# Mutating a nanobody against a DUF5655 domain

The target was a DUF5655 domain-containing protein from Oscillospiraceae: MTAQVLEFLGGNPGRTALFEAMERVISELGDCELSVAKTQISWGNPFKFAFLSNPPRSLVRQGRAEDCLLLSFGLDHREEHPRIAAAANPYPDRWTHHVVLAEPGDIDETVKNWLECGYIFAKLKKRRR

The starting nanobody was: QVQLVESGGALVQPGGSLRLSCAASGFTISTGGVRWYRQAPGKEREWVAGMDAIISPASYEDSVKGRFTISRDDARNTVYLQMNSLKPEDTAVYYCNVFERRDYWGQGTQVTVSS

The two are predicted to dock like this:
Amino acid sequence: MTAQVLEFLGGNPGRTALFEAMERVISELGDCELSVAKTQISWGNPFKFAFLSNPPRSLVRQGRAEDCLLLSFGLDHREEHPRIAAAANPYPDRWTHHVVLAEPGDIDETVKNWLECGYIFAKLKKRRR
Amino acid sequence: QVQLVESGGALVQPGGSLRLSCAASGFTISTGGVRWYRQAPGKEREWVAGMDAIISPASYEDSVKGRFTISRDDARNTVYLQMNSLKPEDTAVYYCNVFERRDYWGQGTQVTVSS
Repeated sequence: MTAQVLEFLGGNPGRTALFEAMERVISELGDCELSVAKTQISWGNPFKFAFLSNPPRSLVRQGRAEDCLLLSFGLDHREEHPRIAAAANPYPDRWTHHVVLAEPGDIDETVKNWLECGYIFAKLKKRRR
Repeated sequence: QVQLVESGGALVQPGGSLRLSCAASGFTISTGGVRWYRQAPGKEREWVAGMDAIISPASYEDSVKGRFTISRDDARNTVYLQMNSLKPEDTAVYYCNVFERRDYWGQGTQVTVSS
């Protein structure tokens, strides 16, 4: 885990456990590169397919928002599921979905399947011009 | 009433600039995506720019990349499109679109780029 990732997590044990669980799932998908920005972490190859950020308080139903992470991922369709807290279509044929992660068990088979679909979608897509 | 209202469309000369505004009322622009579309006479409506409320960066159609900038001002519940280096082919009705559980569309604002 890099110093930039540790800084983003803010020394929070719960957020660290979430990141480590995500990293294990992401490593199983194939080659990709982790990028760290001020407000988000992302994975891509080279098109970014998954993001971790701080959830808006309005999306957190249980617990404290500062102990959670927000998972965002892109699909070629709008997925409807109770786990999806919000969705957006910032450009044609791509839907960004947001899922609140409060504990490592939230990264279940449903989430793993979405990440795999998002990885494949991003890998097959031409670079947006 | 729930609505989006675009403003700022005008007649400008090639090379000019305009800033379009899109004000939401009756709902708050929060976690959804914001987008600008345009429709020239006799053509299909086309996507121009979009941004997610949470993750960055914004996305642009290739022909406007570097010239147009989408932005939002959450305090004013408003989305903007800054259009620089305007060309005659940018002439269109520009529409704002916001998704918050469902799509909201504005009525459009006319931009005309002509000598």

Both chains are numbered sequentially, without antibody numbering. The site comprised a target strand surface, including Phe51, Thr96 and His98, and nearby loops, notably Asn89 to Arg94. All structures and outcomes here were computed, and none was confirmed by experiment.

Each variant was built on and compared with the current lead, initially the starting nanobody. Mutated residues always belong to the nanobody.

## Arg35 to Asn, Phe99 to Ser

Arg35 in CDR1 hydrogen-bonded to target Asn89 and touched Pro90, while Phe99 in CDR3 lay against target Arg78, Ala87 and Trp95. Replacing both was predicted to diminish binding sharply. No reliable pose emerged, perhaps because the shorter side chains could not reach these partners.

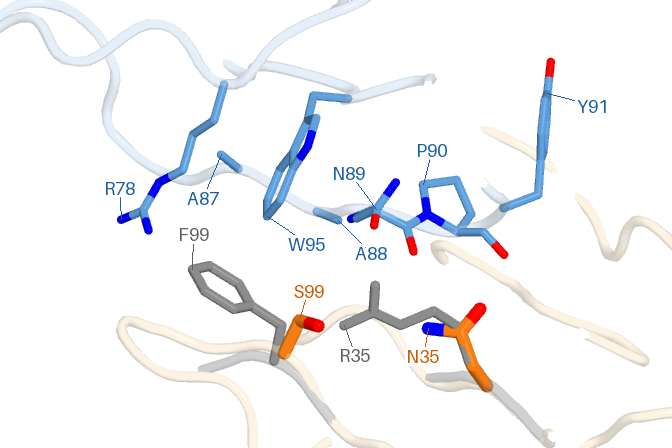
Arg35 to Asn and Phe99 to Ser, overlaid on the earlier pose near target Asn89 and Trp95, with old side chains gray, new ones orange and target residues blue. Each close-up shows one of several predicted models, with close polar atoms joined by dashes; a bond that most other predictions lack is treated as absent in the text.

## Ser59 to Tyr, Phe99 to Arg, Glu100 to Val

Ser59 in CDR2 touched target Tyr91, Phe99 retained its original partners, and Glu100 had no lasting contact. Predicted affinity increased, making this the current lead.

Tyr59 spanned target Pro90, Tyr91 and Arg94, hydrogen-bonding to the last. Arg99 met target Asn89 and Trp95, and Val100's backbone bonded to target Arg78. Nanobody Asp52 also gained a salt bridge with target Arg94. Fuller coverage of the loop may have helped, though no mutation was isolated.

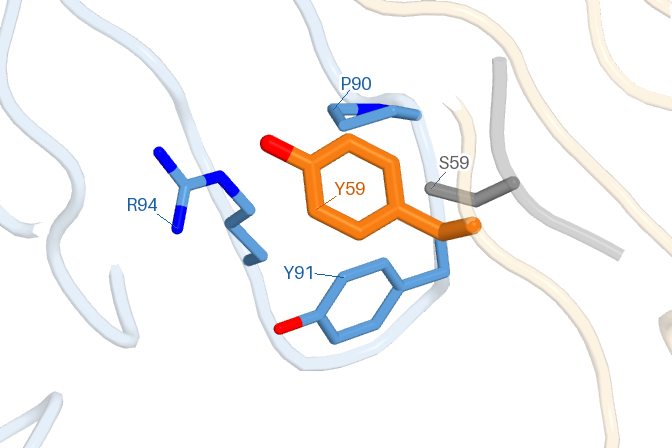
Ser59 to Tyr beside target Pro90, Tyr91 and Arg94.

## Pro57 to Leu, Tyr59 to Ser, Val100 to Asp

Pro57 in CDR2 rested on target Phe51, Tyr59 covered the loop, and Val100 bonded to target Arg78. This combination was computed to be unfavorable. Leu57 kept the Phe51 contact, but Ser59 disengaged, Asp100 only grazed Arg78, and nanobody Asp52 lost its salt bridge. A loosened hold on the loop was a plausible cause.

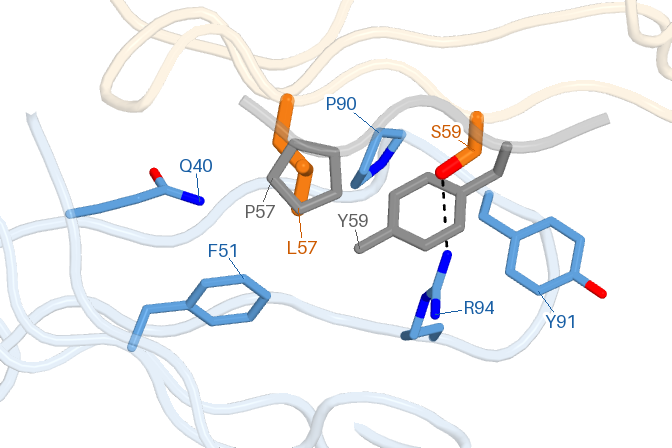
Pro57 to Leu and Tyr59 to Ser near target Phe51, Tyr91 and Arg94.

## Met51 to Tyr, Ala53 to Asn, Arg99 to Gln

In CDR2, Met51 brushed target Pro90 and Ala53's backbone bonded to target His98; Arg99 touched target Asn89 and Trp95. The variant was expected to be a weaker binder. Tyr51 added nothing, Asn53 lost the bond, and Gln99 kept only Trp95. Nanobody Asp52's salt bridge disappeared again, possibly contributing.

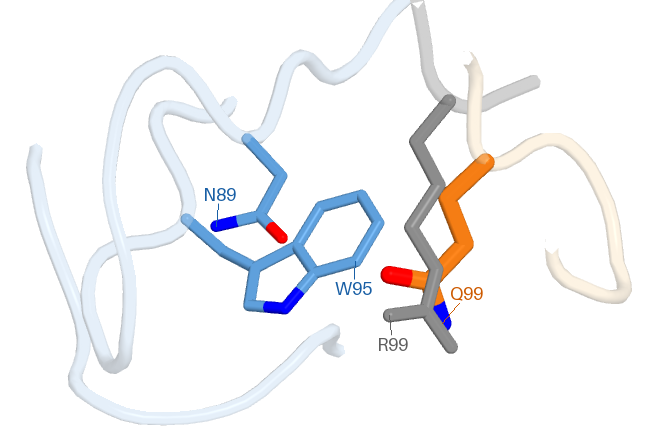
Arg99 to Gln beside target Asn89 and Trp95.

## Ser56 to His, Tyr59 to Val

Ser56 in CDR2 hydrogen-bonded to target Gln40, and Tyr59 reached across to target Arg94. Predicted affinity fell steeply, with no dependable pose. Histidine may have crowded Gln40, while valine lacked tyrosine's reach and hydroxyl.

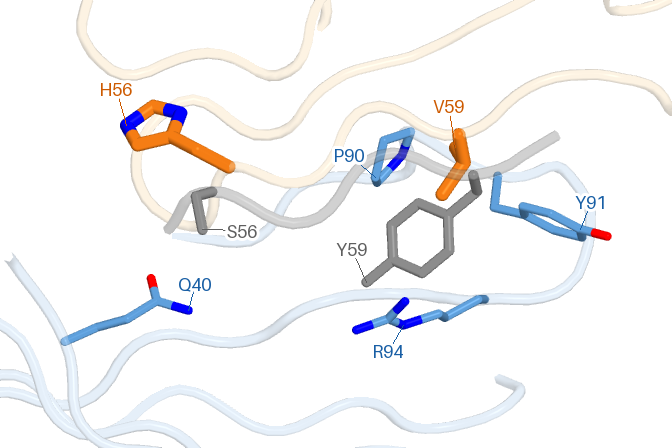
Ser56 to His and Tyr59 to Val near target Gln40, Tyr91 and Arg94.

## Val34 to Met, Asp52 to Glu

Val34 in CDR1 made no persistent contact. Asp52 in CDR2 touched target Pro90, hydrogen-bonded to Thr96 and paired with Arg94. The mutations were predicted to boost binding, and the variant became the current lead.

Met34 stayed off the target, and Glu52 kept the same partners. Nanobody Arg101 gained a salt bridge with target Glu80, while Tyr59 lost its hydrogen bond. Glutamate's extra carbon may have eased the reach to Arg94, but the contacts did not establish why.

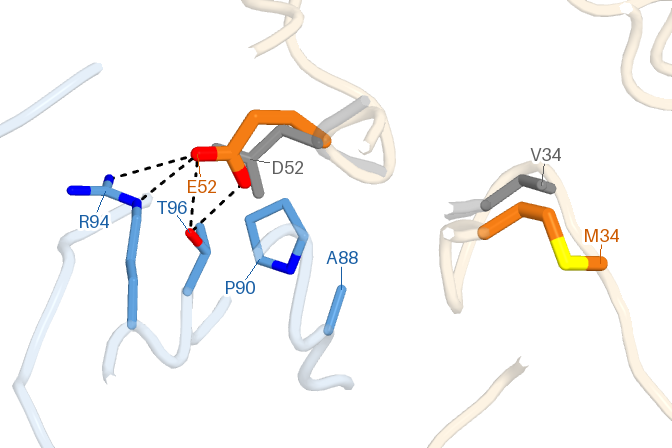
Val34 to Met and Asp52 to Glu, with target Pro90, Arg94 and Thr96.

## Glu52 to Asp, Tyr59 to Ser, Arg99 to Tyr

Glu52 bonded to target Arg94 and Thr96, Tyr59 touched target Pro90 and Tyr91, and Arg99 lay on target Trp95. This set was predicted to be strongly deleterious.

The pose shifted. Asp52 turned to target Ala88 and His98, and Ser59 kept only Tyr91. Tyr99 added target Arg78 and Ala87, which apparently could not offset the losses around CDR2.

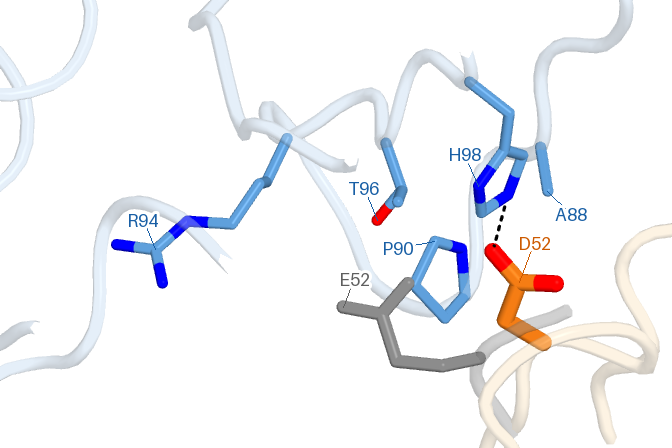
Glu52 to Asp among target Ala88, Arg94, Thr96 and His98.

## Arg35 to Tyr, Ile54 to Glu, Tyr59 to Leu

Arg35 and Tyr59 held the target loop, while Ile54 in CDR2 nestled against target Pro56, Leu70 and His98. The result was expected to be a much weaker binder, and no trustworthy pose was found. Placing a charge on a largely nonpolar patch while altering two loop contacts was probably costly.

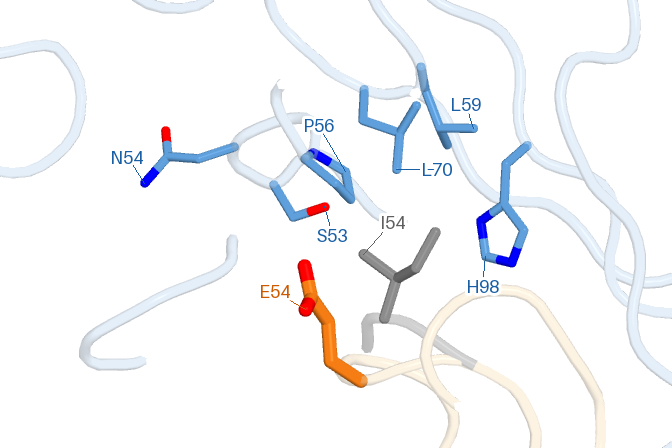
Ile54 to Glu, overlaid on the earlier pose near target Pro56, Leu70 and His98.

## Gly33 to Ala, Ala53 to Phe, Pro57 to Leu

Gly33 in CDR1 skimmed target Ala88, Ala53's backbone bonded to target His98, and Pro57 touched target Phe51. Together the mutations were computed to be favorable and were carried into the current lead.

Ala33 settled against target Asn89 and Pro90, Leu57 stayed on Phe51, and Phe53 had no stable contact. Nanobody Tyr59 again packed against target Arg94. Alanine's methyl may have filled a small gap, outweighing several lost backbone hydrogen bonds, though it was not tested alone.

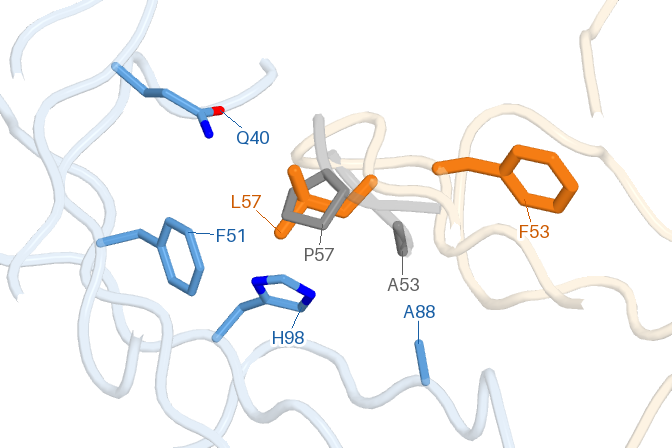
Ala53 to Phe and Pro57 to Leu, with target Phe51 and His98.

## Ile54 to Val, Tyr59 to Asn

Ile54 touched target His98, and Tyr59 engaged target Pro90, Tyr91 and Arg94. Predicted affinity decreased greatly. Val54 preserved its contact, but Asn59 reached only Tyr91, and nanobody Glu52 lost its bonds to target Arg94 and Thr96. This suggested that the tyrosine helped support the neighboring polar network.

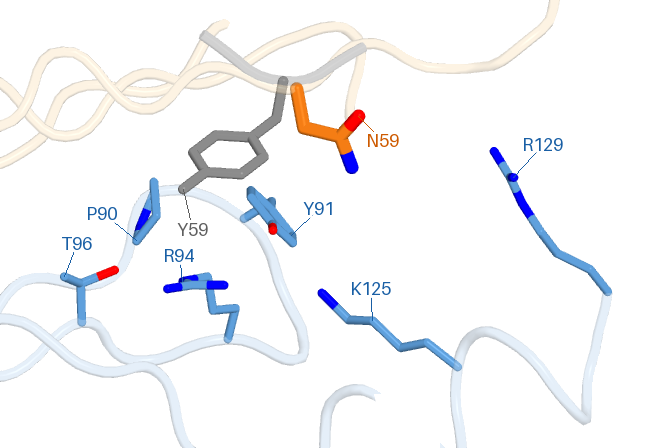
Tyr59 to Asn near target Pro90, Tyr91 and Arg94.

## Glu52 to Gln, Tyr59 to Gly

Both original residues contacted target Pro90 and Arg94. Their replacement was computed to be highly unfavorable. Neutral Gln52 still bonded to target Thr96 but could form no salt bridge, and Gly59 scarcely met target Tyr91. Losing both links to Arg94 likely mattered.

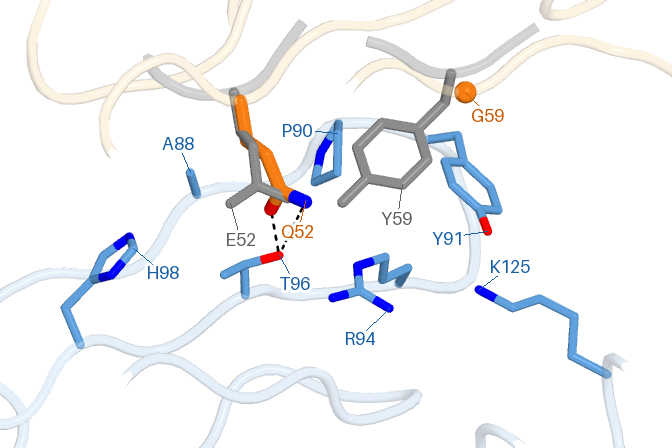
Glu52 to Gln and Tyr59 to Gly around target Tyr91, Arg94 and Thr96.

## Glu52 to Asp, Leu57 to Glu

Glu52 paired with target Arg94, and Leu57 lay on target Phe51. The pair of mutations was predicted to diminish binding severely.

Glu57 kept Phe51 and gained a hydrogen bond to target Gln40 and a salt bridge with Lys48. Asp52, however, traded Arg94 and Thr96 for target His98. Aspartate had reached Arg94 in an earlier lead, so it seemed a less dependable partner than glutamate.

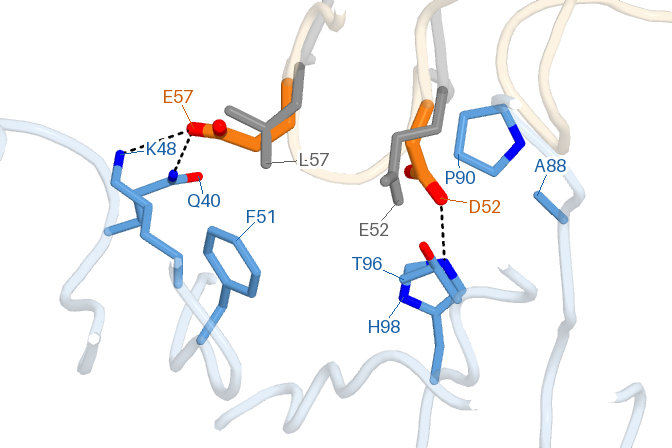
Glu52 to Asp and Leu57 to Glu near target Lys48, Phe51 and His98.

## Ala33 to Met, Arg35 to Thr

Ala33 and Arg35 both touched target Asn89 and Pro90. The variant was expected to be a far weaker binder. Met33 added target Ala88, but Thr35 fell out of contact and nanobody Glu52 lost its bonds to target Arg94 and Thr96. Methionine's bulk or threonine's short reach could have unsettled the interface.

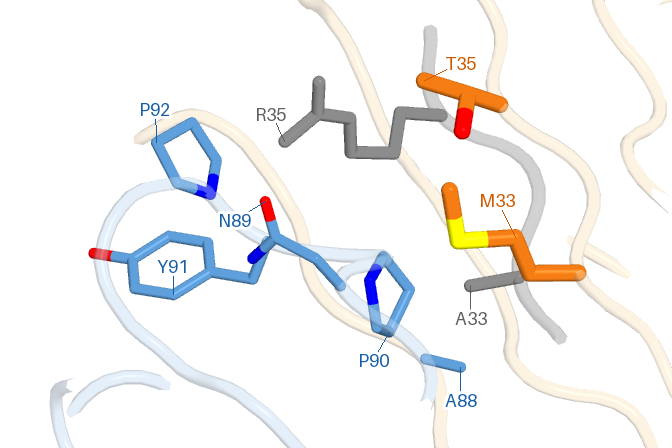
Ala33 to Met and Arg35 to Thr beside target Ala88, Asn89 and Pro90.

## Gly50 to Asn, Ile55 to Phe, Tyr59 to Asn

In CDR2, Gly50 grazed target Pro90, Ile55 sat on target Phe51 and Ser72, and Tyr59 covered the loop. These mutations were predicted to be deleterious.

Asn50 bonded to Pro90's backbone, Phe55 added target Thr96 and His98, and Asn59 bonded to target Tyr91. Yet nanobody framework residue Trp47 lost its Pro90 bond and Tyr91 contact, so the gains seemingly came at the expense of existing anchors.

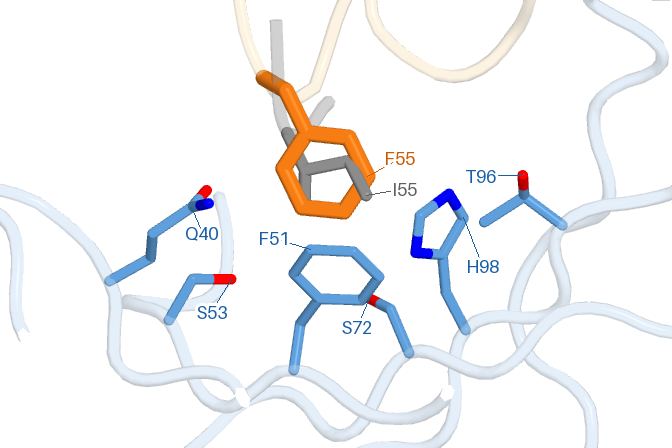
Ile55 to Phe against target Phe51, Ser72, Thr96 and His98.

## Arg35 to Phe, Ile54 to Ser, Ile55 to His

Arg35 hydrogen-bonded to target Asn89, while the isoleucines covered target His98, Phe51 and Ser72. Predicted affinity dropped drastically, leaving no credible pose. Phenylalanine could not supply that bond, and the polar replacements probably weakened packing on the strands.

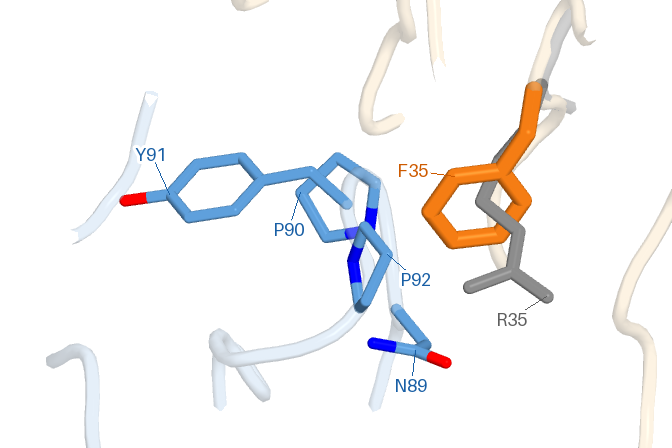
Arg35 to Phe, overlaid on the earlier pose beside target Asn89 and Pro90.

## Gly32 to Phe, Ile54 to Leu, Arg99 to Gly

Gly32 in CDR1 brushed target Ala87 and Ala88, Ile54 touched target His98, and Arg99 rested on target Trp95. This variant was computed to be unfavorable. Phe32 gained little and Leu54 added target Pro56 and Leu70, but Gly99 left Trp95 uncovered, a possible reason for the decline.

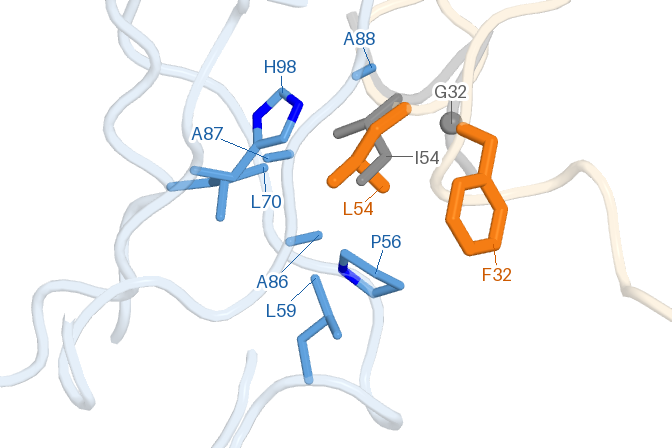
Gly32 to Phe and Ile54 to Leu near target Ala87, Leu70 and His98.

## What the target wants from a binder

The best design overall was: QVQLVESGGALVQPGGSLRLSCAASGFTISTGAMRWYRQAPGKEREWVAGMEFIISLAYYEDSVKGRFTISRDDARNTVYLQMNSLKPEDTAVYYCNVRVRRDYWGQGTQVTVSS

It carried Ala33, Met34, Glu52, Phe53, Leu57, Tyr59, Arg99 and Val100. Its interface was confidently modelled, and it was expected to be a much stronger binder than the starting nanobody.

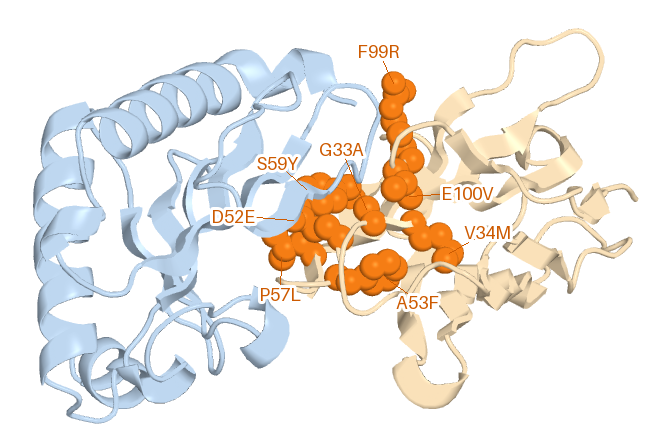
The final complex, with the target pale blue, the nanobody pale orange and side chains differing from the start as orange spheres.

The predictions favored surrounding the target's Asn89 to Arg94 loop. On the nanobody, this meant a small side chain at 33, a long hydrogen-bond donor at 35, Trp47 against target Pro90 to Pro92, and Glu52 and Tyr59 converging on target Arg94. They also favored nonpolar side chains at 54, 55 and 57 over target His98 and Phe51, and a long one at 99 against target Trp95.

The changes to avoid were replacing Arg35 or Tyr59, shortening or neutralizing Glu52, and putting polar groups on the nonpolar CDR2 contacts. Because mutations always came in groups, these preferences remained inferences. New contacts elsewhere generally did not rescue predicted affinity once the hold on the loop had loosened.